# Designing a minibinder for a YciI family protein

The target is a YciI family protein from Micrococcaceae.

Target sequence: MWRNLSFSWPPTQAATFPEQKLQSMQPSPPRIQYAIYCLDGPNRQELRARNLKSHKCHIEHWAPHIIMSGPLLAADGKSREGQLYVIEVESADEARRFVHDDPFTIAKIFTQISIQRFSPRIHMGRRTKDAQLIV

Starting binder sequence: MKKAKDMTKEELIDKIEDFLAYFVNVYLKRGSKDIYKVKKKSVKINIEIANMNREELIKKYEEIKADYEKLKKEVEENQ

The two are predicted to dock like this:
């Protein structure tokens, strides 16, 4: 009896990007803030549980870009109904990639997603510098 | 090590989810162009196992564990 045992996942190697793309010498482009509002479809609690670990990997990978994040809750303060993010990225395309690559989006846990460019006026109860320009 | 036949359904599901999270993390850290495909596959499996009986879970666990061991060896050889 023969059995061809193969690895059933895609190759792990990145495209051949040389490590000379270590662009620590290049200034970072300006970052843009986005507010991302995600709502769960109905009856997603089991799907959330099954995909939570993969979701955490996604979030931890993006953590340097996340200004704040947290679940949206039902009125009882217990049931999760969605997620709110405020992130900073280089473009609208990057914001879309963040939320659509989320395992919660892929699993159709998030069924309504809104992405809007965000200009913070108050943070931690204090006005931002942009708000101070309104004189 | 606890054998699959000695695991509960909940233990089997939890370990499969651990393996899938490991795959996602490896592909993310390497900047693989196929990361979206890996995430889609992991989501598909996470959904499938929720509806499996224990015997089906044992088979899936052994399949995913074998892929995990191959990937872990590859990661260690490329360190």
């Amino acid at each position: 009896m023969w059995r061809n045992l193969s690895f059933s996942w895609p190759p792990t190697q990145a495209a051949t990007f040389p490590e000379q793309k270590l662009q620590s010498m290049q200034p970072s482009p300006p970052r843009i803030q986005y507010a991302i509002y995600c709502l769960d479809g109905p009856n997603r609690q089991e799907l959330r549980a099954r995909n939570l670990k993969s979701h955490k990997c996604h979030i931890e990978h993006w953590a340097p870009h996340i200004i704040m994040s947290g679940p949206l809750l039902a009125a009882d303060g217990k049931s999760r109904e969605g997620q709110l993010y405020v992130i900073e990225v280089e473009s609208a395309d990057e914001a879309r990639r963040f939320v659509h690559d989320d395992p919660f989006t892929i699993a159709k846990i998030f069924t309504q997603i809104s992405i809007q460019r965000f200009s913070p006026r108050i943070h931690m109860g204090r006005r931002t510098k942009d708000a101070q320009l309104i004189v | 090590m606890k054998k699959a036949k000695d695991m509960t359904k909940e233990e089997l599901i939890d370990k499969i989810e651990d393996f899938l999270a490991y795959f996602v993390n490896v592909y993310l850290k390497r900047g693989s162009k196929d990361i979206y495909k890996v995430k889609k596959k992991s989501v598909k499996i996470n959904i499938e196992i929720a509806n499996m009986n224990r015997e089906e879970l044992i088979k899936k666990y052994e399949e995913i564990k074998a892929d995990y061991e191959k990937l872990k060896k590859e990661v260690e050889e490329n360190q």

Every structure and outcome here is a computer prediction of the interface, and none is an experimental measurement.

## A4P/K65F

Problem: Binder A4, in a loop, and K65, in helix 3, make no lasting contact with the target. How does A4P/K65F compare with the starting design?

Solution: Predicted binding is improved, and this candidate becomes the incumbent, the best design so far. Neither new residue engages the target, so contacts do not explain the gain.

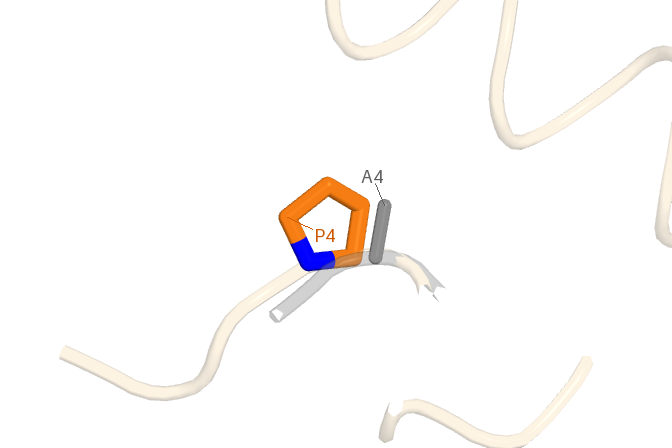
A4P is shown with no target residue near enough to draw; close-ups use gray for old side chains, orange for new ones and blue for the target. Throughout, dashed lines are the polar contacts of just the one model drawn; only those that persist from model to model count as bonds in the text.

## L20D

Problem: Binder L20, in helix 1, rests against target W9. What does L20D do?

Solution: The candidate ranks far worse. D20 only grazes target W9 and S54. A short, charged side chain is probably a poor substitute for leucine against a broad aromatic ring.

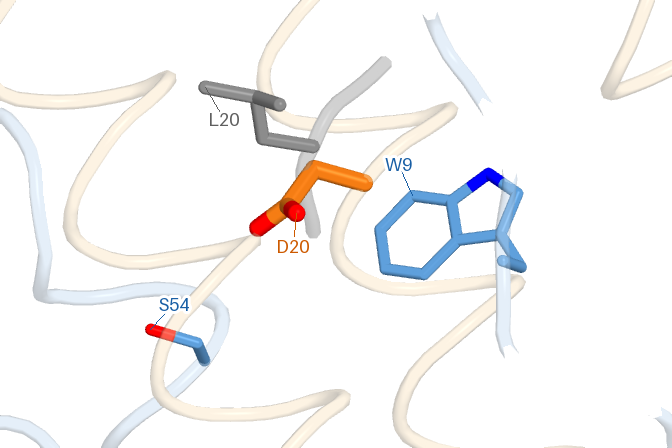
L20D with target W9 and S54.

## K39L/K41M

Problem: In binder helix 2, K39 hydrogen-bonds to target H58 and the backbone of D101, while K41 lies against target W9. Does K39L/K41M help?

Solution: The predicted effect is strongly negative. L39 meets target D101 and I106, M41 spreads over target F7, S8 and W9, and binder S42 gains a hydrogen bond to target S54. Position 39 loses its hydrogen bonds, which may matter, but either mutation could be responsible.

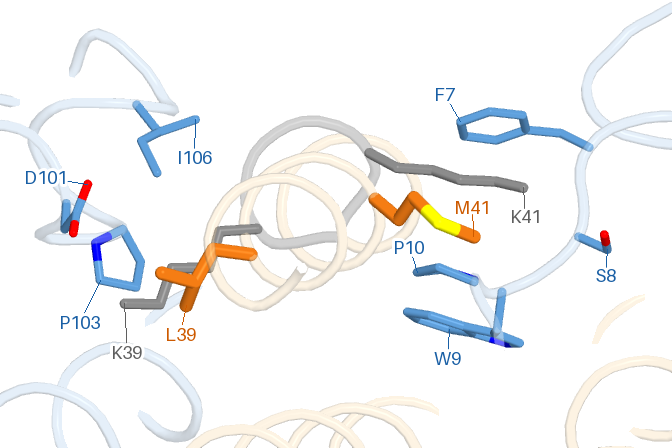
K39L/K41M with target F7, S8, W9, P10, D101, P103 and I106.

## N46H

Problem: Binder N46, in helix 2, sits against target R50 and hydrogen-bonds to its backbone and to target N51. Can histidine take over in N46H?

Solution: A large loss is predicted, and the binder can no longer be placed reliably. Histidine can form hydrogen bonds, but its ring probably cannot match the fit of asparagine's compact amide.

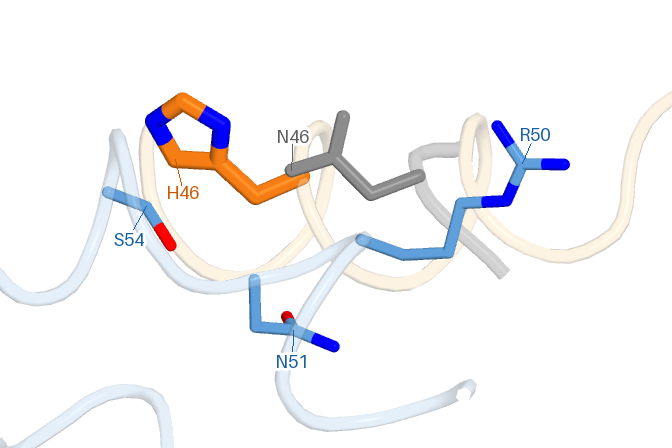
N46H with target R50, N51 and S54.

## N46Y

Problem: N46Y replaces the same binder asparagine, the partner of target R50 and N51, with tyrosine. How does this ring fare?

Solution: It too ranks far worse, with an uncertain binding position. Both results suggest a snug polar site with little room for a ring.

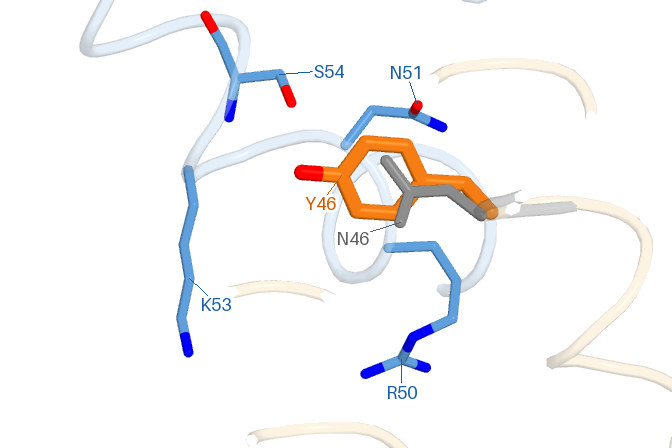
N46Y, overlaid on the incumbent's pose, with target R50, N51, K53 and S54.

## A50K/D67H

Problem: Binder A50, in helix 2, touches target R50, and binder D67, in helix 3, lies against target F7 and W9. What follows from A50K/D67H?

Solution: Predicted binding is sharply reduced, and no dependable arrangement emerges. Lysine may crowd and repel the target's arginine, though its effect cannot be separated from that of D67H.

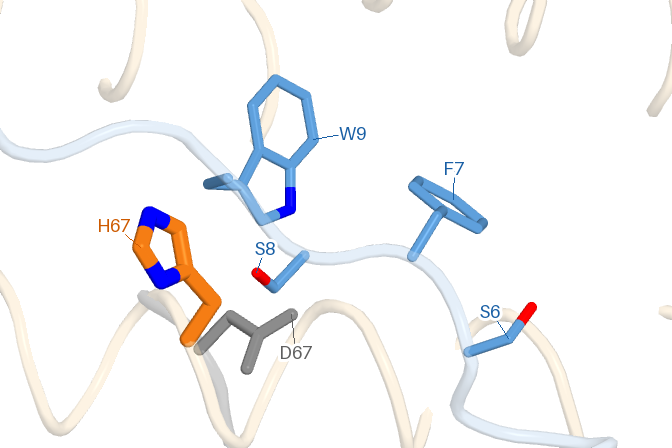
D67H with target S6, F7, S8 and W9.

## K39Q

Problem: K39Q puts a neutral amide in place of the binder lysine that hydrogen-bonds to target H58 and the D101 backbone. Is the exchange worthwhile?

Solution: K39Q is predicted to boost binding and joins A4P/K65F in the incumbent. Q39 gives up those hydrogen bonds and settles against target P103 and I106. Binder S42 bonds to target S54, while binder Y36 leaves target D101. An uncharged but polar side chain may suit this partly nonpolar patch. The lysine's bonds are evidently dispensable, so their loss alone is unlikely to explain K39L/K41M.

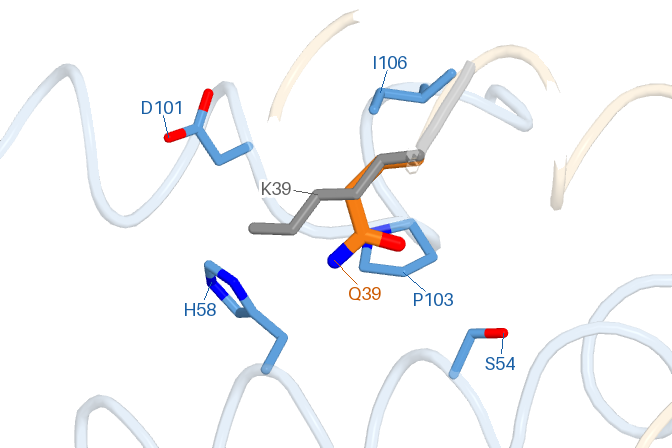
K39Q with target S54, H58, D101, P103 and I106.

## I35T/D67W

Problem: Binder I35, in helix 2, brushes target D101. Binder D67 contacts target F7 and W9 and hydrogen-bonds to W9. What is the effect of I35T/D67W?

Solution: A large predicted loss results. T35 has no steady partner, and W67 touches target W9 without the hydrogen bond. Binder V38 also leaves target P10, and binder K41 loses its bond to the target S8 backbone. The bulky tryptophan may disturb the fit of this loop, although I35T could contribute.

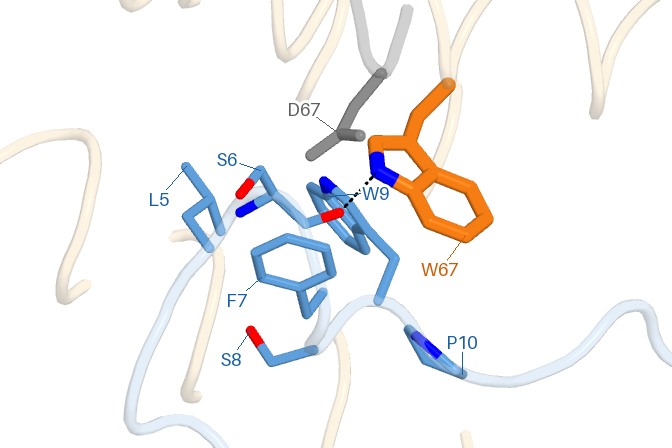
D67W with target L5, S6, F7, S8, W9 and P10.

## F23Y/L28E/L71A

Problem: In binder helix 1, F23 meets target W9, and L28 meets target C57 and H61. Binder L71, in helix 3, skims target T12. How does F23Y/L28E/L71A rank?

Solution: It ranks far worse, and its placement is uncertain. All three mutations reduce hydrophobic character, which could weaken the interface or the binder's own core. None can be singled out.

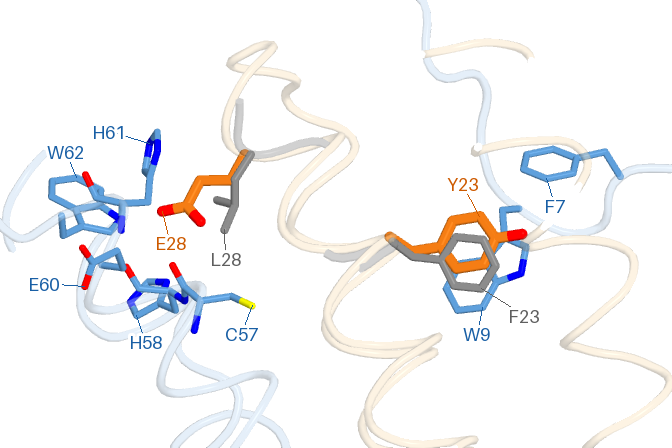
F23Y and L28E, overlaid on the incumbent's pose, with target F7, W9, C57, H58, E60, H61 and W62.

## D18R/N46H

Problem: Binder D18, in helix 1, forms a salt bridge with target K53, and binder N46 still bonds to target R50 and N51. What happens with D18R/N46H?

Solution: The predicted effect is strongly negative, with no trustworthy pose. Arginine could repel target K53, but N46H already gives such a result alone, so this candidate says little about position 18.

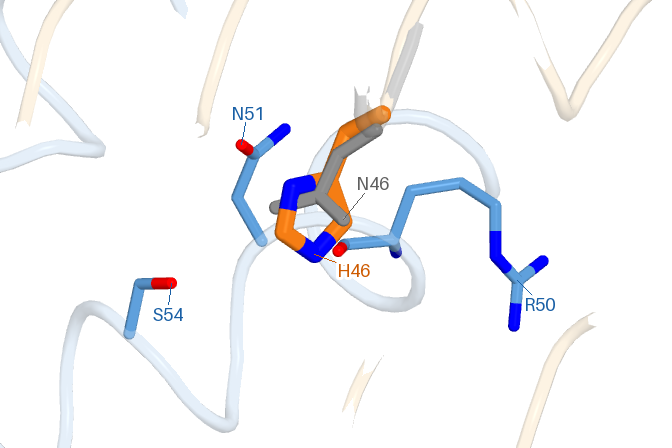
N46H, overlaid on the incumbent's pose, with target R50, N51 and S54.

## E17Q

Problem: Binder E17, in helix 1, lies against target R50 and K53 and forms a salt bridge with R50. E17Q keeps the shape and removes the charge. Does that matter?

Solution: E17Q is predicted to diminish binding. Q17 stays against target K53 and hydrogen-bonds to the R50 backbone, but the salt bridge disappears, as does the contact between binder I13 and target R50. This basic patch appears to prefer an acidic partner.

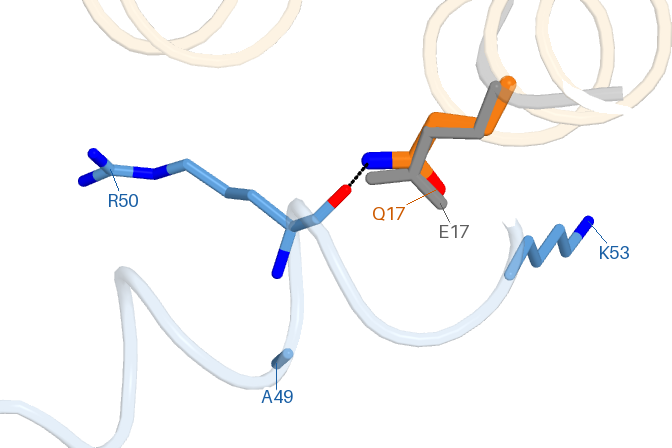
E17Q with target A49, R50 and K53.

## K72R

Problem: Binder K72, in helix 3, has no regular partner on the target. What does K72R change?

Solution: Predicted binding is essentially unchanged, and the incumbent keeps its lysine. R72 also stays clear of the target, so exchanging one positive side chain for another probably matters little here.

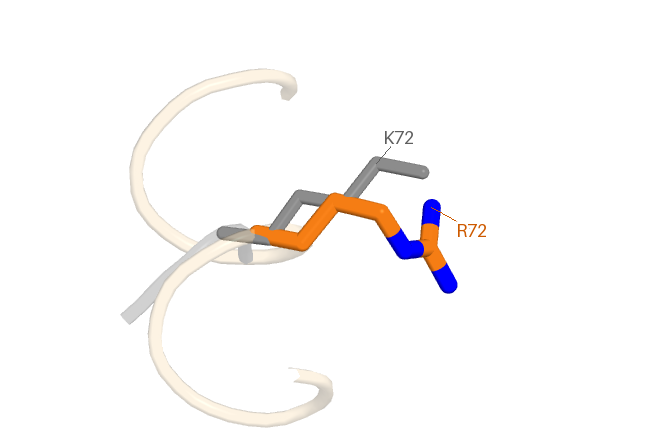
K72R, with no target residue near enough to draw.

## D18Q/L20F/F23V

Problem: Binder D18 pairs with the charge of target K53, while binder L20 and F23 both touch target W9. Does D18Q/L20F/F23V improve on this arrangement?

Solution: The candidate ranks worse. F20 reaches target F7 as well as W9, and V23 still touches W9, but binder I45 loses that contact. Q18 meets target K53 without a salt bridge, although binder E17 gains one. Binder D14 and S42 also lose hydrogen bonds to target K53 and S54, respectively. Either the lost charge or the redistributed bulk could account for the result.

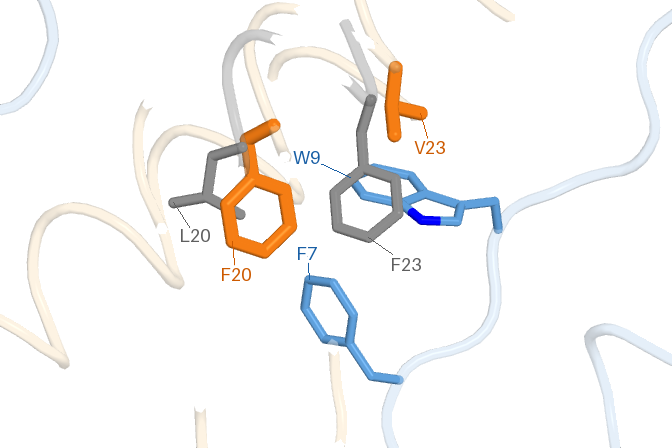
L20F and F23V with target F7 and W9.

## I35Y

Problem: Binder I35 makes only glancing contact with target D101. Would the larger side chain of I35Y be useful?

Solution: Predicted binding falls steeply, and the binder's location becomes uncertain. The old contact does little to explain this. Tyrosine may be too large for the space, or isoleucine may support the binder's own fold.

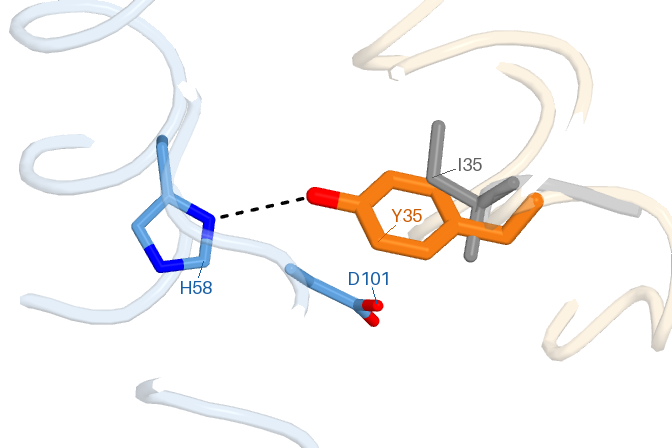
I35Y with target H58 and D101.

## N25F/Q39L/K44E

Problem: Binder N25, in helix 1, grazes target C57. In binder helix 2, Q39 rests on target P103 and I106, and K44 has no steady target contact. How does N25F/Q39L/K44E fare?

Solution: The predicted effect is negative. F25 still only grazes target C57, E44 finds no partner, and L39 meets target D101 and I106. Binder K41 and S42 lose their hydrogen bonds to the target, and binder I45 leaves target W9. Leucine at 39 again accompanies a loss, though never as the only mutation.

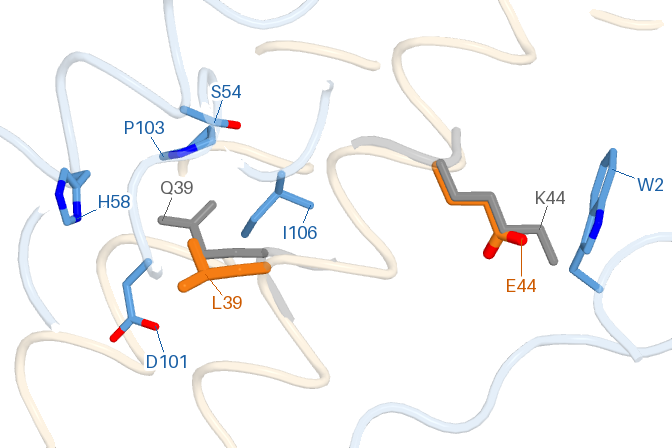
Q39L and K44E with target W2, S54, H58, D101, P103 and I106.

## F23M/L28M/Q39D

Problem: Binder F23 contacts target W9, binder L28 contacts target C57 and H61, and binder Q39 contacts target P103 and I106. What does F23M/L28M/Q39D bring?

Solution: It brings a large predicted loss and no reliable pose. Aspartate near target D101 may be repelled, and flexible methionines may fit less snugly than the residues they replace. The contributions cannot be separated.

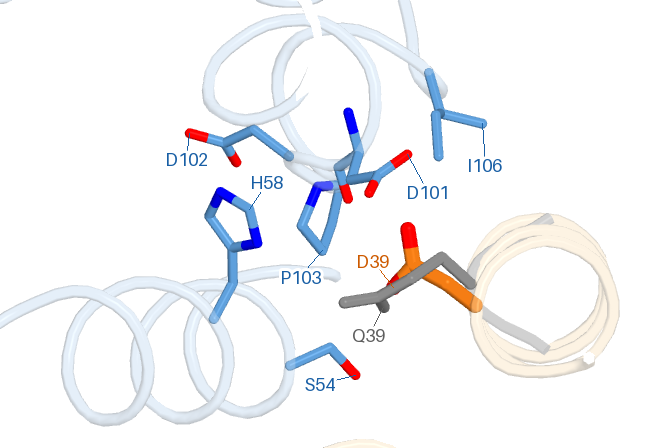
Q39D, overlaid on the incumbent's pose, with target S54, H58, D101, D102, P103 and I106.

## K41V

Problem: Binder K41 lies along target W9 and hydrogen-bonds to the backbone of target S8. Does K41V suit this aromatic neighborhood?

Solution: Predicted binding is reduced. V41 touches target F7 and W9, but its side chain cannot hydrogen-bond. Binder I45 loses contact with target W9, and binder D67 with target F7. Lysine probably fits because it combines a long nonpolar stem with a polar tip, which the methionine tried earlier also lacks.

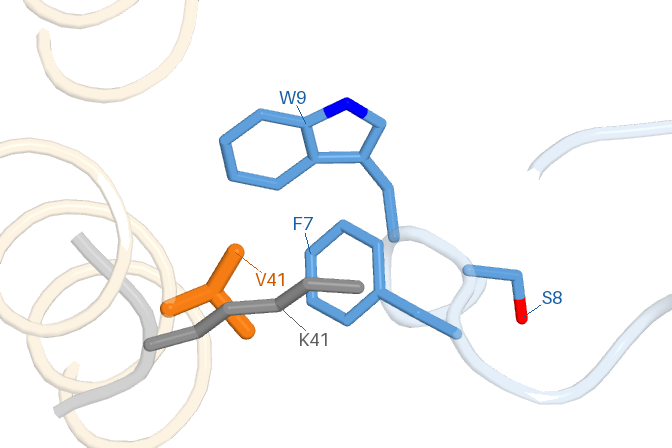
K41V with target F7, S8 and W9.

## V24I/R30Y/I47D

Problem: In binder helix 1, V24 touches target C57 and R30 hydrogen-bonds to target T12. Binder I47, in helix 2, meets target L47. What is the outcome of V24I/R30Y/I47D?

Solution: The candidate ranks better, and all three mutations enter the incumbent. The pose shifts, with I24 covering target S54 and C57, Y30 lying against target F17, and D47 forming a salt bridge with target R50. Binder I13 and E17 leave that arginine, so D47 takes over the charge pairing. Added nonpolar contact and the relocated salt bridge are plausible reasons, but no mutation earns the credit alone.

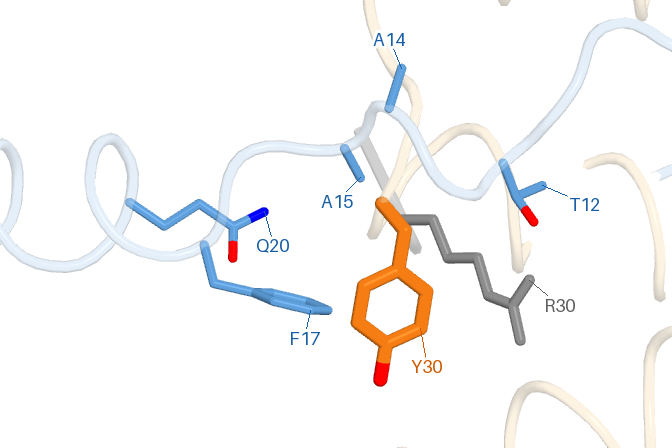
R30Y with target T12, A14, A15, F17 and Q20.

## E17Q/Q39A

Problem: Binder E17 now rests against target K53 without a salt bridge, and binder Q39 touches target P103. Is E17Q/Q39A tolerated in this setting?

Solution: A loss is predicted, so the incumbent stands. Q17 hydrogen-bonds to the target R50 backbone, while A39 only skims target D101, P103 and I106. The pose shifts again, and binder S42 regains its bond to target S54, but binder I24 and L28 both leave target C57. Less charge near the basic patch and a shorter reach at 39 may each contribute.

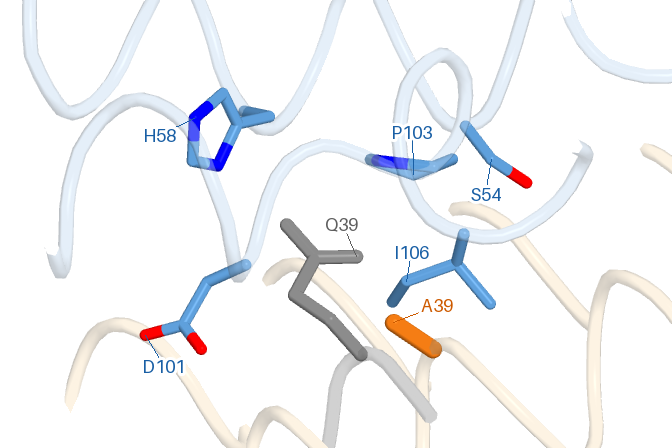
Q39A with target S54, H58, D101, P103 and I106.

## The final design and what the target wants

The best design carries A4P/V24I/R30Y/K39Q/I47D/K65F. It ranks far better than the start, and its interface is predicted with confidence.

Final binder sequence: MKKPKDMTKEELIDKIEDFLAYFINVYLKYGSKDIYKVQKKSVKINDEIANMNREELIKKYEEIFADYEKLKKEVEENQ

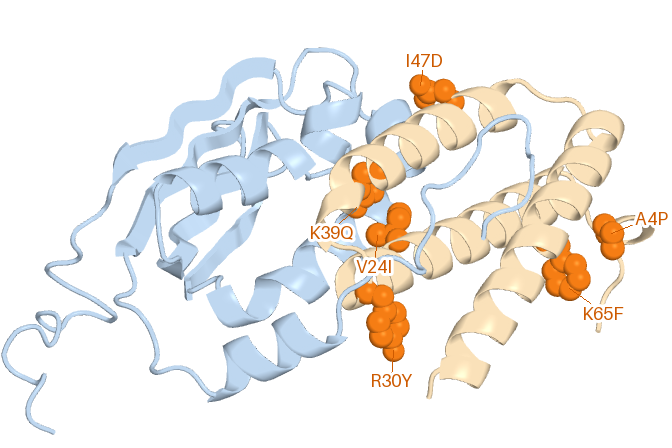
The final complex, with the target in pale blue, the binder in pale orange and side chains that differ from the start as orange spheres.

Around target W9, the predictions favor a hydrophobic surface, supplied by binder L20, F23, V38 and I45. Binder K41 adds a long side chain that bonds to the target S8 backbone, and binder Y27 bonds to the target P10 backbone.

At target R50 and K53, they favor acidic partners, here binder D14, E17, D18 and D47, together with asparagine's small amide at binder position 46. Near target P103 and I106, glutamine is the best residue tried at binder position 39, with binder V43 providing nonpolar contact. Binder I24 and L28 cover target C57, and binder Y30 meets target F17, although I24, Y30 and D47 are supported only as a set.

The clearest changes to avoid in the binder are aspartate at 20, rings at 46, tyrosine at 35, valine at 41 and glutamine at 17. With less certainty, because other mutations came with them, the predictions also disfavor lysine at 50, rings at 67, and leucine, aspartate or alanine at 39.